Nanobody edits against a WYL domain-containing protein

Target, a WYL domain-containing protein from Enterobacterales (possibly one domain of it): MLGSPSKRLEDLSLVQRDRLAYIDFRLYFFGEIGRPDLIERFGVAPAGATRDLALYREIVPHNITFDGSNKIYRIGQAFSPLF

Starting nanobody (VHH): QVQLVESGGGLVQAGGSLRLSCAASGRTSSIGFMGWFRQAQGKEREFVATIRWSDGFTYYTNSVKGRFTISRDDATNTVYLQMNSLKPEDTAIYYCAATEVRREPSSDILGAYAYWGQGTQVTVSS

The site was largely helical and rich in aromatic residues, among them target Tyr22, Phe25, Tyr28, Phe29 and Phe30. Target Asp24, Arg26 and Arg41 supplied charge, while Ile75 lay on a strand and Gly31, Phe79 and Phe83 in loops. The nanobody met this surface with all three CDRs. Its residues are numbered sequentially along the chain, not by an antibody scheme.

All structures and binding changes described here were computed, and none was checked by experiment. Each round edited the best design so far, called the template, and was compared with it.

Round 1 tried Arg52Leu+Pro105Ser, and the variant was predicted to bind much more weakly. In the template, Arg52 in CDR2 rested on target Phe83, and Pro105 in CDR3 lay against target Ile75 and Phe79. The variant could not be placed reliably, so its contacts were unknown. Losing a long cationic side chain or a loop-stiffening ring could each have mattered.

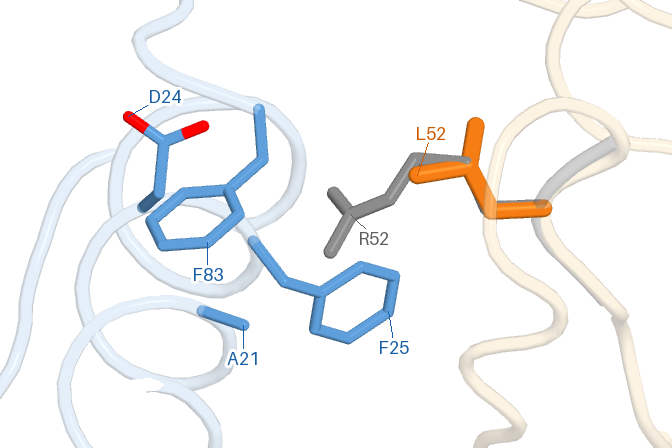
Arg52Leu laid onto the template's pose near target Ala21, Asp24, Phe25 and Phe83, with the old side chain gray, the new one orange and target residues blue. Here and below, any dashes link polar atoms that lie close in one sampled model; some don't hold up in repeat predictions, and the text doesn't count them.

In round 2, Arg52Phe was predicted to impair binding severely. A phenyl ring might in principle have replaced arginine against target Phe83, but no dependable complex emerged. This suggested that the position needed more than a flat surface to pack with.

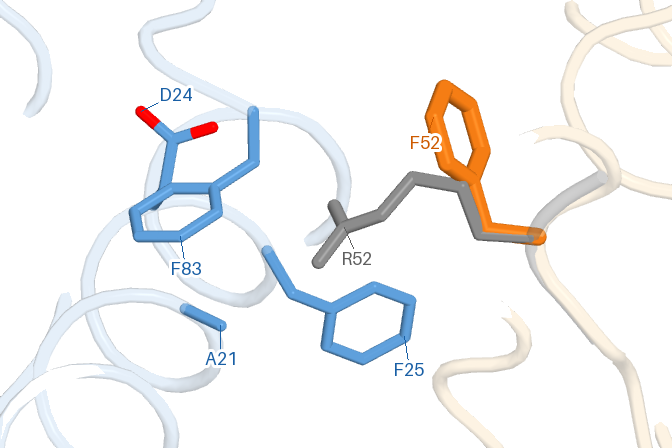
Arg52Phe superimposed on the template's pose, with target Ala21, Asp24, Phe25 and Phe83.

Round 3 tested Arg52Leu alone, and predicted binding was far weaker. With a shorter, uncharged side chain replacing the arginine beside target Phe83, the pose was again uncertain. This edit was enough to account for round 1, leaving the effect of Pro105Ser unknown.

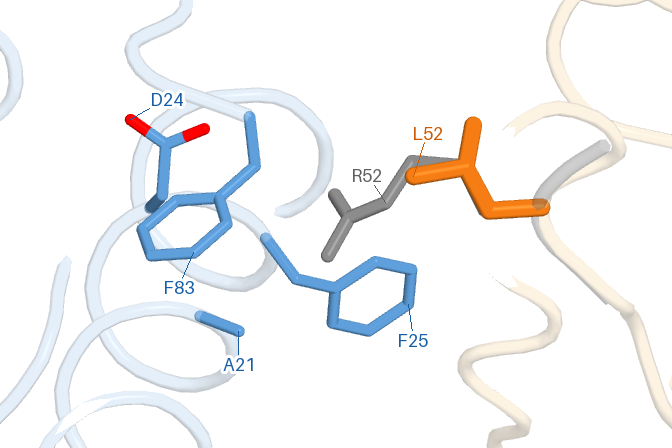
Arg52Leu placed in the template's pose among target Ala21, Asp24, Phe25 and Phe83.

Round 4 introduced Val101Lys+Ser107Leu, which was predicted to improve binding. Both positions were in CDR3. Val101 had no consistent target contact, and Lys101 only grazed target Tyr28. Ser107 had brushed target Phe29, Phe30 and Gly31, whereas Leu107 packed against Gly31. A larger nonpolar side chain plausibly suited the surface left open by glycine, although neither edit was tested alone. Both entered the template.

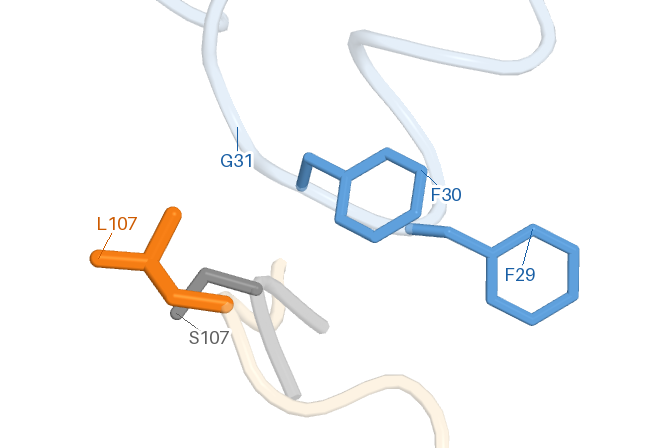
Ser107Leu beside target Phe29, Phe30 and Gly31.

In round 5, the Glu100Asp variant was predicted to bind more tightly. Either acid at this CDR3 position made only glancing contact with target Tyr28, but nanobody Pro105 gained packing against target Tyr28 and Phe79. Shortening the side chain while keeping its charge may have helped the loop settle on the target. Asp100 was carried forward.

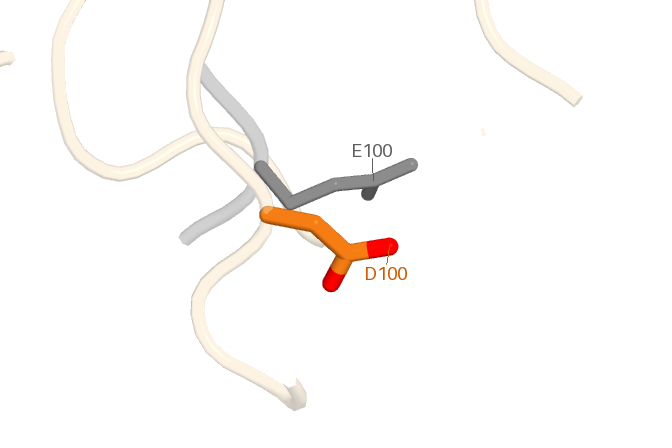
Glu100Asp, with no target residue close enough to be drawn.

Round 6 made Asp100Ile, and predicted binding was weaker. Isoleucine lost the faint contact with target Tyr28. Elsewhere, nanobody Ser106 gained a main-chain hydrogen bond to Tyr28, while nanobody Thr99 stopped packing against target Phe29. As in round 5, position 100 seemed to act through the shape of CDR3, where a short acid apparently served better than a branched hydrophobe. Asp100 stayed.

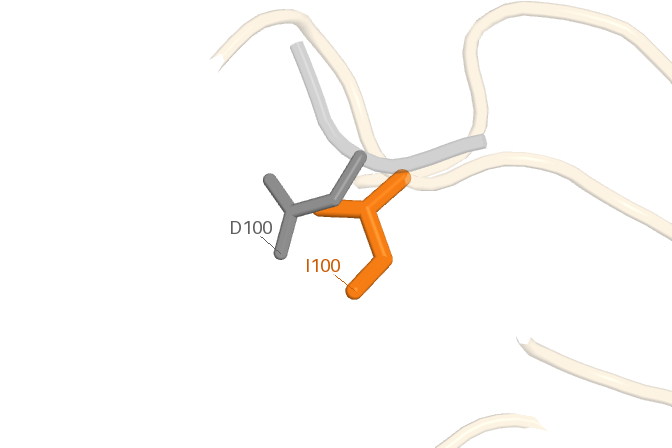
Asp100Ile, with no target residue within drawing range.

Round 7's edit, Leu107Phe, was expected to reduce affinity. In this template Leu107 only skimmed target Phe29, Phe30, Gly31 and Ile75, and phenylalanine packed against the last three. However, nanobody Thr50 lost its contact with target Phe25, and nanobody Pro105 its contact with target Phe79. The larger ring may have gained local packing by shifting the rest of the interface. Leu107 was retained.

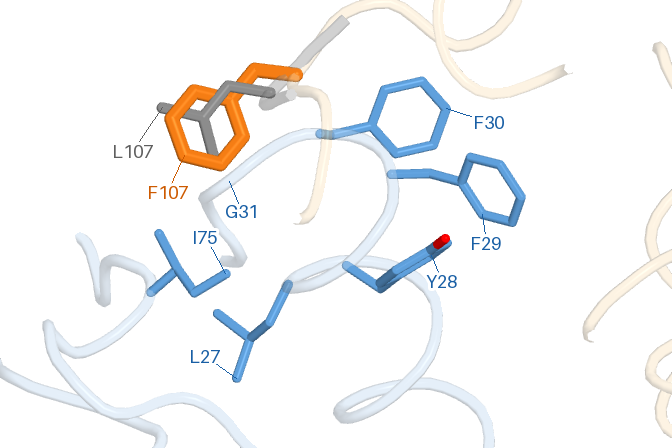
Leu107Phe among target Leu27, Tyr28, Phe29, Phe30, Gly31 and Ile75.

Round 8 combined Phe57Asp+Leu107Phe, and predicted binding was much weaker. Phe57 in CDR2 had packed against target Ala21, Tyr22, Phe25 and Arg41, while Leu107 made only light contacts. No credible pose was found. Because Leu107Phe alone had a milder effect, the further loss probably came from putting a small charged group where a ring had covered mostly nonpolar surface.

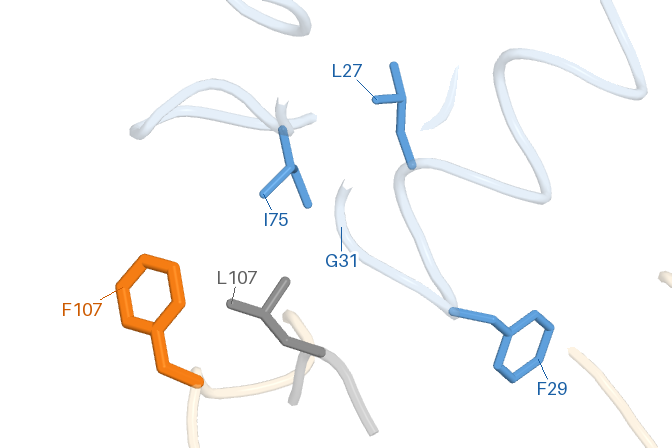
Leu107Phe overlaid on the template's pose, with target Leu27, Phe29, Gly31 and Ile75.

In round 9, Arg52Lys was predicted to impair binding greatly. In the current template, Arg52 formed a salt bridge with target Asp24 and a hydrogen bond to the backbone of target Ala21, besides lying on Phe83. Lysine kept the charge, yet gave no reliable complex. The likely requirement was arginine's flat guanidinium group, which can donate hydrogen bonds in several directions while resting on a ring. Leucine and phenylalanine had lacked it too.

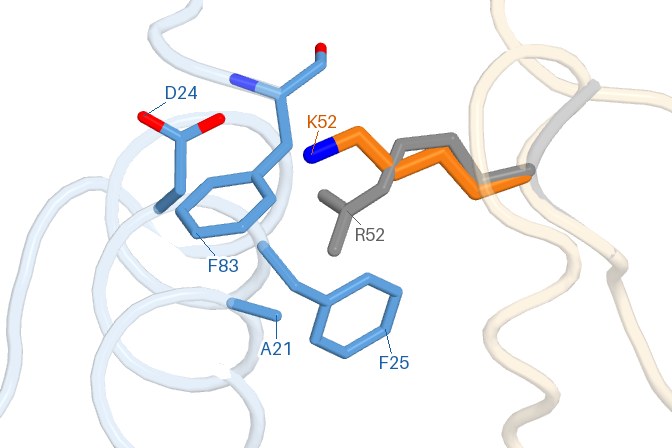
Arg52Lys modelled onto the template's pose near target Ala21, Asp24, Phe25 and Phe83.

Round 10 paired Asp108Leu+Ile109Gly, a change expected to reduce affinity sharply. In CDR3, Asp108 had lightly touched target Phe29, and Ile109 had packed against Phe29 and Phe30. The variant's position on the target was unresolved. Removing isoleucine's hydrophobic cover from those rings was a plausible cause, but it could not be separated from the loss of the acid.

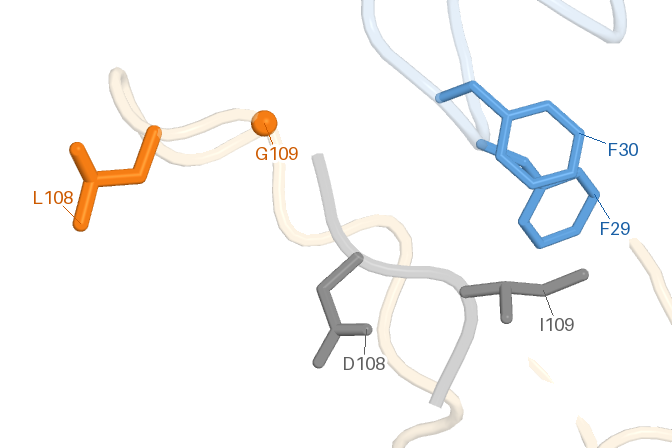
Asp108Leu+Ile109Gly laid onto the template's pose beside target Phe29 and Phe30.

With Phe33Leu in round 11, the nanobody was predicted to bind far more weakly. Phe33 in CDR1 had sat against target Phe25, Tyr28 and Phe29, and the leucine variant had no trustworthy pose. Hydrophobicity alone was apparently insufficient, perhaps because this aromatic cluster needed the size and flat face of a ring.

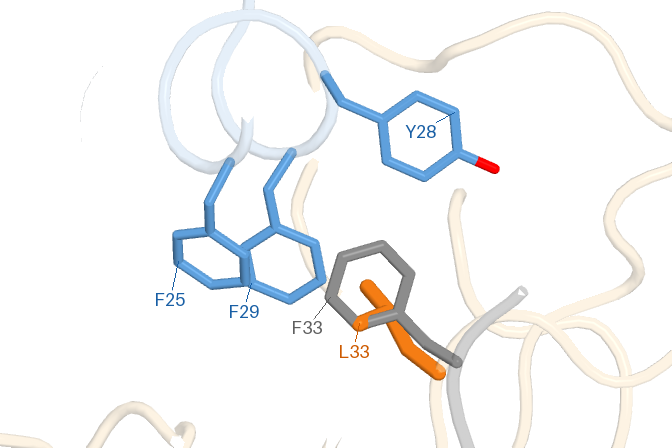
Phe33Leu next to target Phe25, Tyr28 and Phe29.

Round 12 tried Thr58Trp+Ala112Phe, and predicted binding was considerably weaker. Thr58 in CDR2 had hydrogen-bonded through its backbone to target Arg41, and Ala112 in CDR3 had packed against target Phe29. The variant could not be docked with confidence. Either bulky ring might have crowded the interface or distorted its loop, and the pair did not show which.

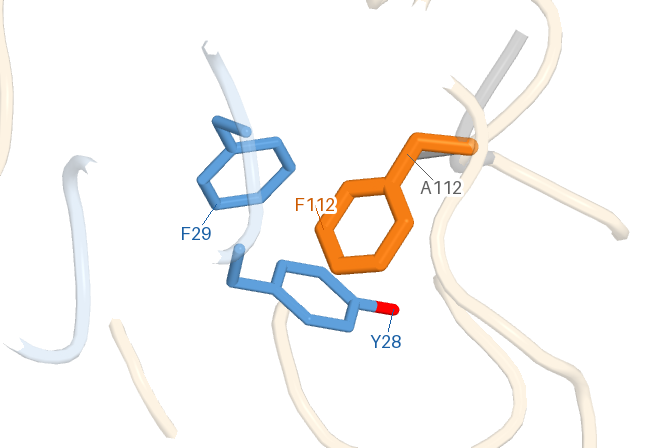
Ala112Phe superimposed on the template's pose near target Tyr28 and Phe29.

Round 13 applied Arg52Leu to the current template, and the variant was predicted to bind much more weakly. Leucine could supply neither the salt bridge to target Asp24 nor the hydrogen bond to target Ala21, and its placement remained uncertain. The CDR3 edits adopted since round 3 had evidently not made the arginine dispensable.

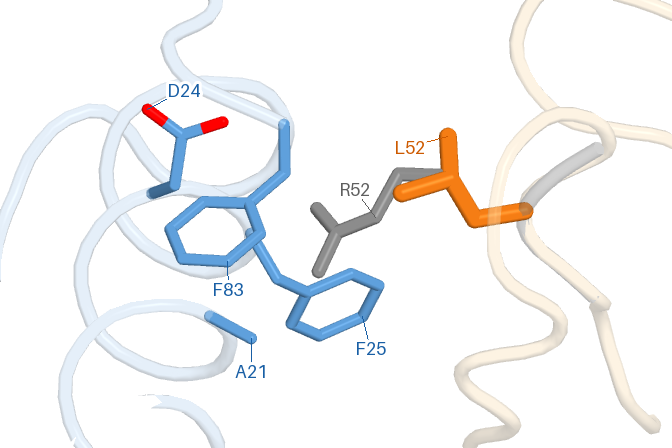
Arg52Leu set into the template's pose, with target Ala21, Asp24, Phe25 and Phe83.

In round 14, Phe33Leu+Thr58Ile was predicted to impair binding heavily. The edits removed the ring facing target Phe25, Tyr28 and Phe29 and altered the residue whose backbone bonded to target Arg41. No convincing complex resulted. Phe33Leu had done the same alone, so Thr58Ile offered no rescue but could not itself be judged.

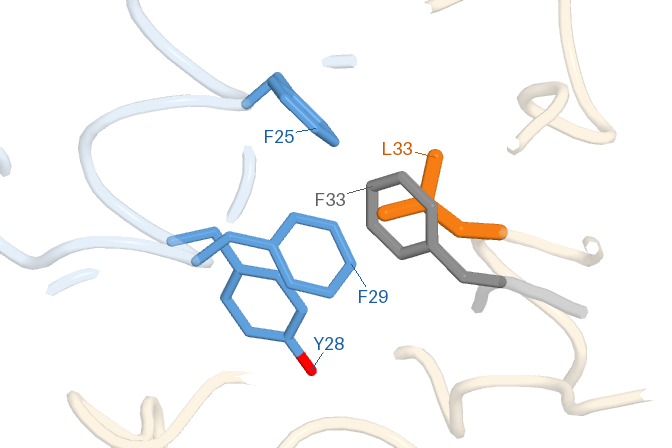
Phe33Leu facing target Phe25, Tyr28 and Phe29.

Round 15 tested Phe33Lys+Ile109Asn, which was expected to reduce affinity greatly. Both original side chains had packed on target Phe29, with Phe33 also reaching Phe25 and Tyr28, and Ile109 reaching Phe30. The pose became unreliable. A charged amine and a polar amide were probably poor substitutes on this nonpolar patch, though their separate effects were unknown.

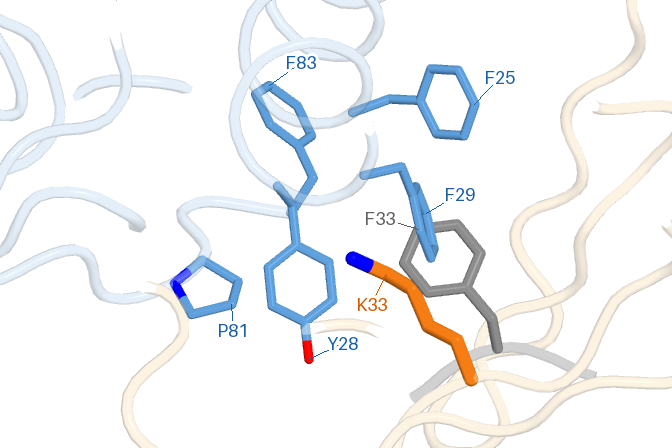
Phe33Lys with target Phe25, Tyr28, Phe29, Pro81 and Phe83.

Round 16 made Ala112Gly, and predicted binding was stronger. Alanine had packed against target Phe29, whereas glycine made only slight contact, and nanobody Pro105 lost its packing on target Phe79. These contacts did not explain the gain. Removing the methyl group may have relieved crowding or allowed a more comfortable CDR3 backbone. Gly112 joined the template.

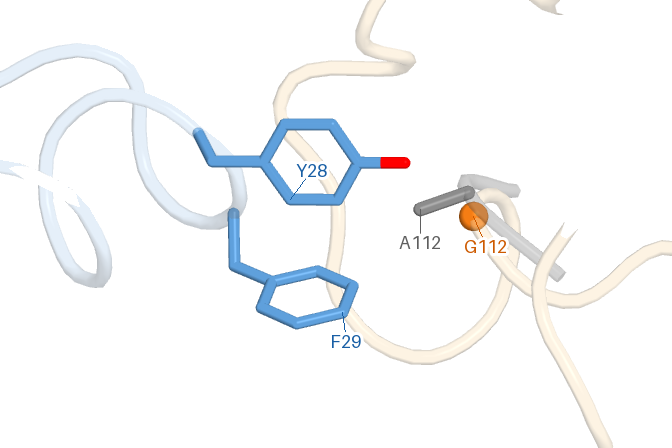
Ala112Gly beside target Tyr28 and Phe29.

Round 17 introduced Arg52Tyr+Asp108Asn, and the variant was predicted to bind far more weakly. Arg52 had engaged target Ala21, Asp24 and Phe83, and Asp108 now shared a backbone-to-backbone hydrogen bond with target Phe29. No reliable pose was obtained. Asparagine could in principle keep that bond, whereas tyrosine could not form the salt bridge, making position 52 the likelier cause.

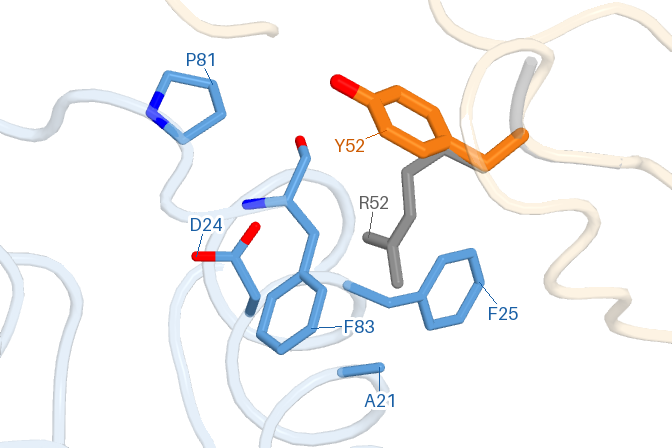
Arg52Tyr overlaid on the template's pose near target Ala21, Asp24, Phe25, Pro81 and Phe83.

For Arg52Val+Ser54Trp in round 18, predicted binding was much weaker. Ser54 in CDR2 had only brushed target Phe83, and valine was too short and nonpolar to replace arginine's bonds to target Ala21 and Asp24. The complex was poorly defined, with no sign that tryptophan compensated. The result fitted the other Arg52 edits but did not isolate Ser54Trp.

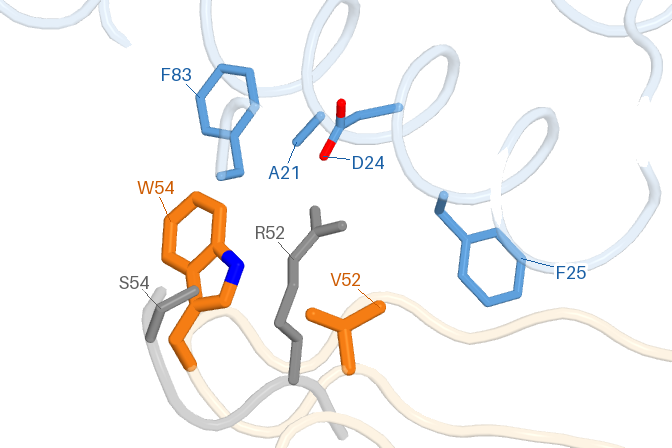
Arg52Val+Ser54Trp with target Ala21, Asp24, Phe25 and Phe83.

In round 19, Phe57Tyr was predicted to impair binding severely. Phenylalanine had fitted among target Ala21, Tyr22, Phe25 and Arg41, and adding just a hydroxyl left no dependable pose. The site may have lacked room for the oxygen or a partner to bond with it. Like the aspartate in round 8, this pointed to a preference for a wholly nonpolar ring.

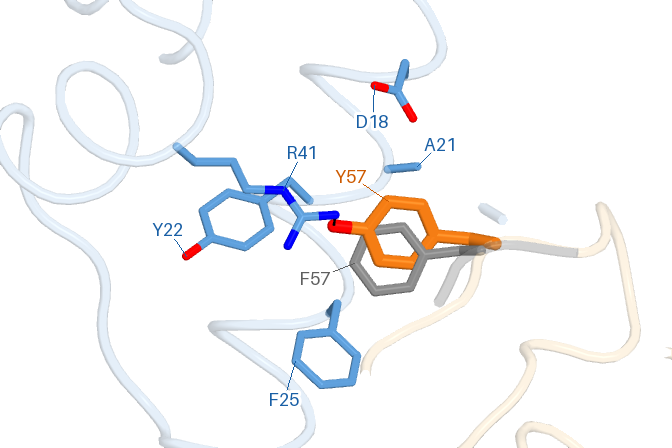
Phe57Tyr among target Asp18, Ala21, Tyr22, Phe25 and Arg41.

The best design overall was the template from round 16, carrying Glu100Asp+Val101Lys+Ser107Leu+Ala112Gly. It was predicted to bind much more tightly than the starting nanobody, although its modelled interface was only moderately certain.

Final nanobody: QVQLVESGGGLVQAGGSLRLSCAASGRTSSIGFMGWFRQAQGKEREFVATIRWSDGFTYYTNSVKGRFTISRDDATNTVYLQMNSLKPEDTAIYYCAATDKRREPSLDILGGYAYWGQGTQVTVSS

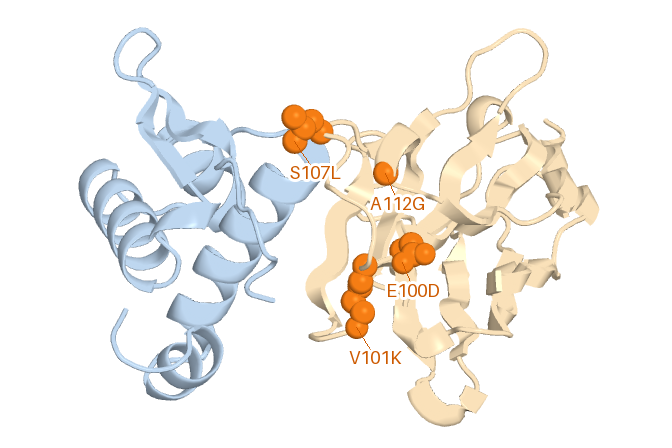
The whole final complex, with the target pale blue, the nanobody pale orange and side chains that differ from the start shown as orange spheres.

The predictions favored keeping three nanobody residues. Phe33 supplied a ring for target Phe25, Tyr28 and Phe29. Arg52 bonded to target Asp24 and the Ala21 backbone while lying on Phe83. Phe57 supplied a nonpolar ring for target Ala21, Tyr22, Phe25 and Arg41. Even the conservative edits Phe33Leu, Arg52Lys and Phe57Tyr brought large predicted losses.

Around them, nanobody Tyr59 covered target Tyr22, Phe25 and Phe30, Pro105 met Tyr28 and Ile75, and Thr99, Ile109 and Tyr113 packed on Phe29. The backbones of nanobody Thr58 and Asp108 bonded to target Arg41 and Phe29, respectively. None of these positions was edited alone, so their side-chain needs were less certain, though nonpolar bulk at 109 seemed worth keeping.

The predicted gains all came from CDR3, which favored a short acid at 100, glycine at 112, and Lys101 together with Leu107, the latter ending up against target Ile75. The predictions argued against isoleucine at 100, phenylalanine at 107, polar substitutes facing the target's aromatic patch, and every replacement tried at 33, 52 or 57.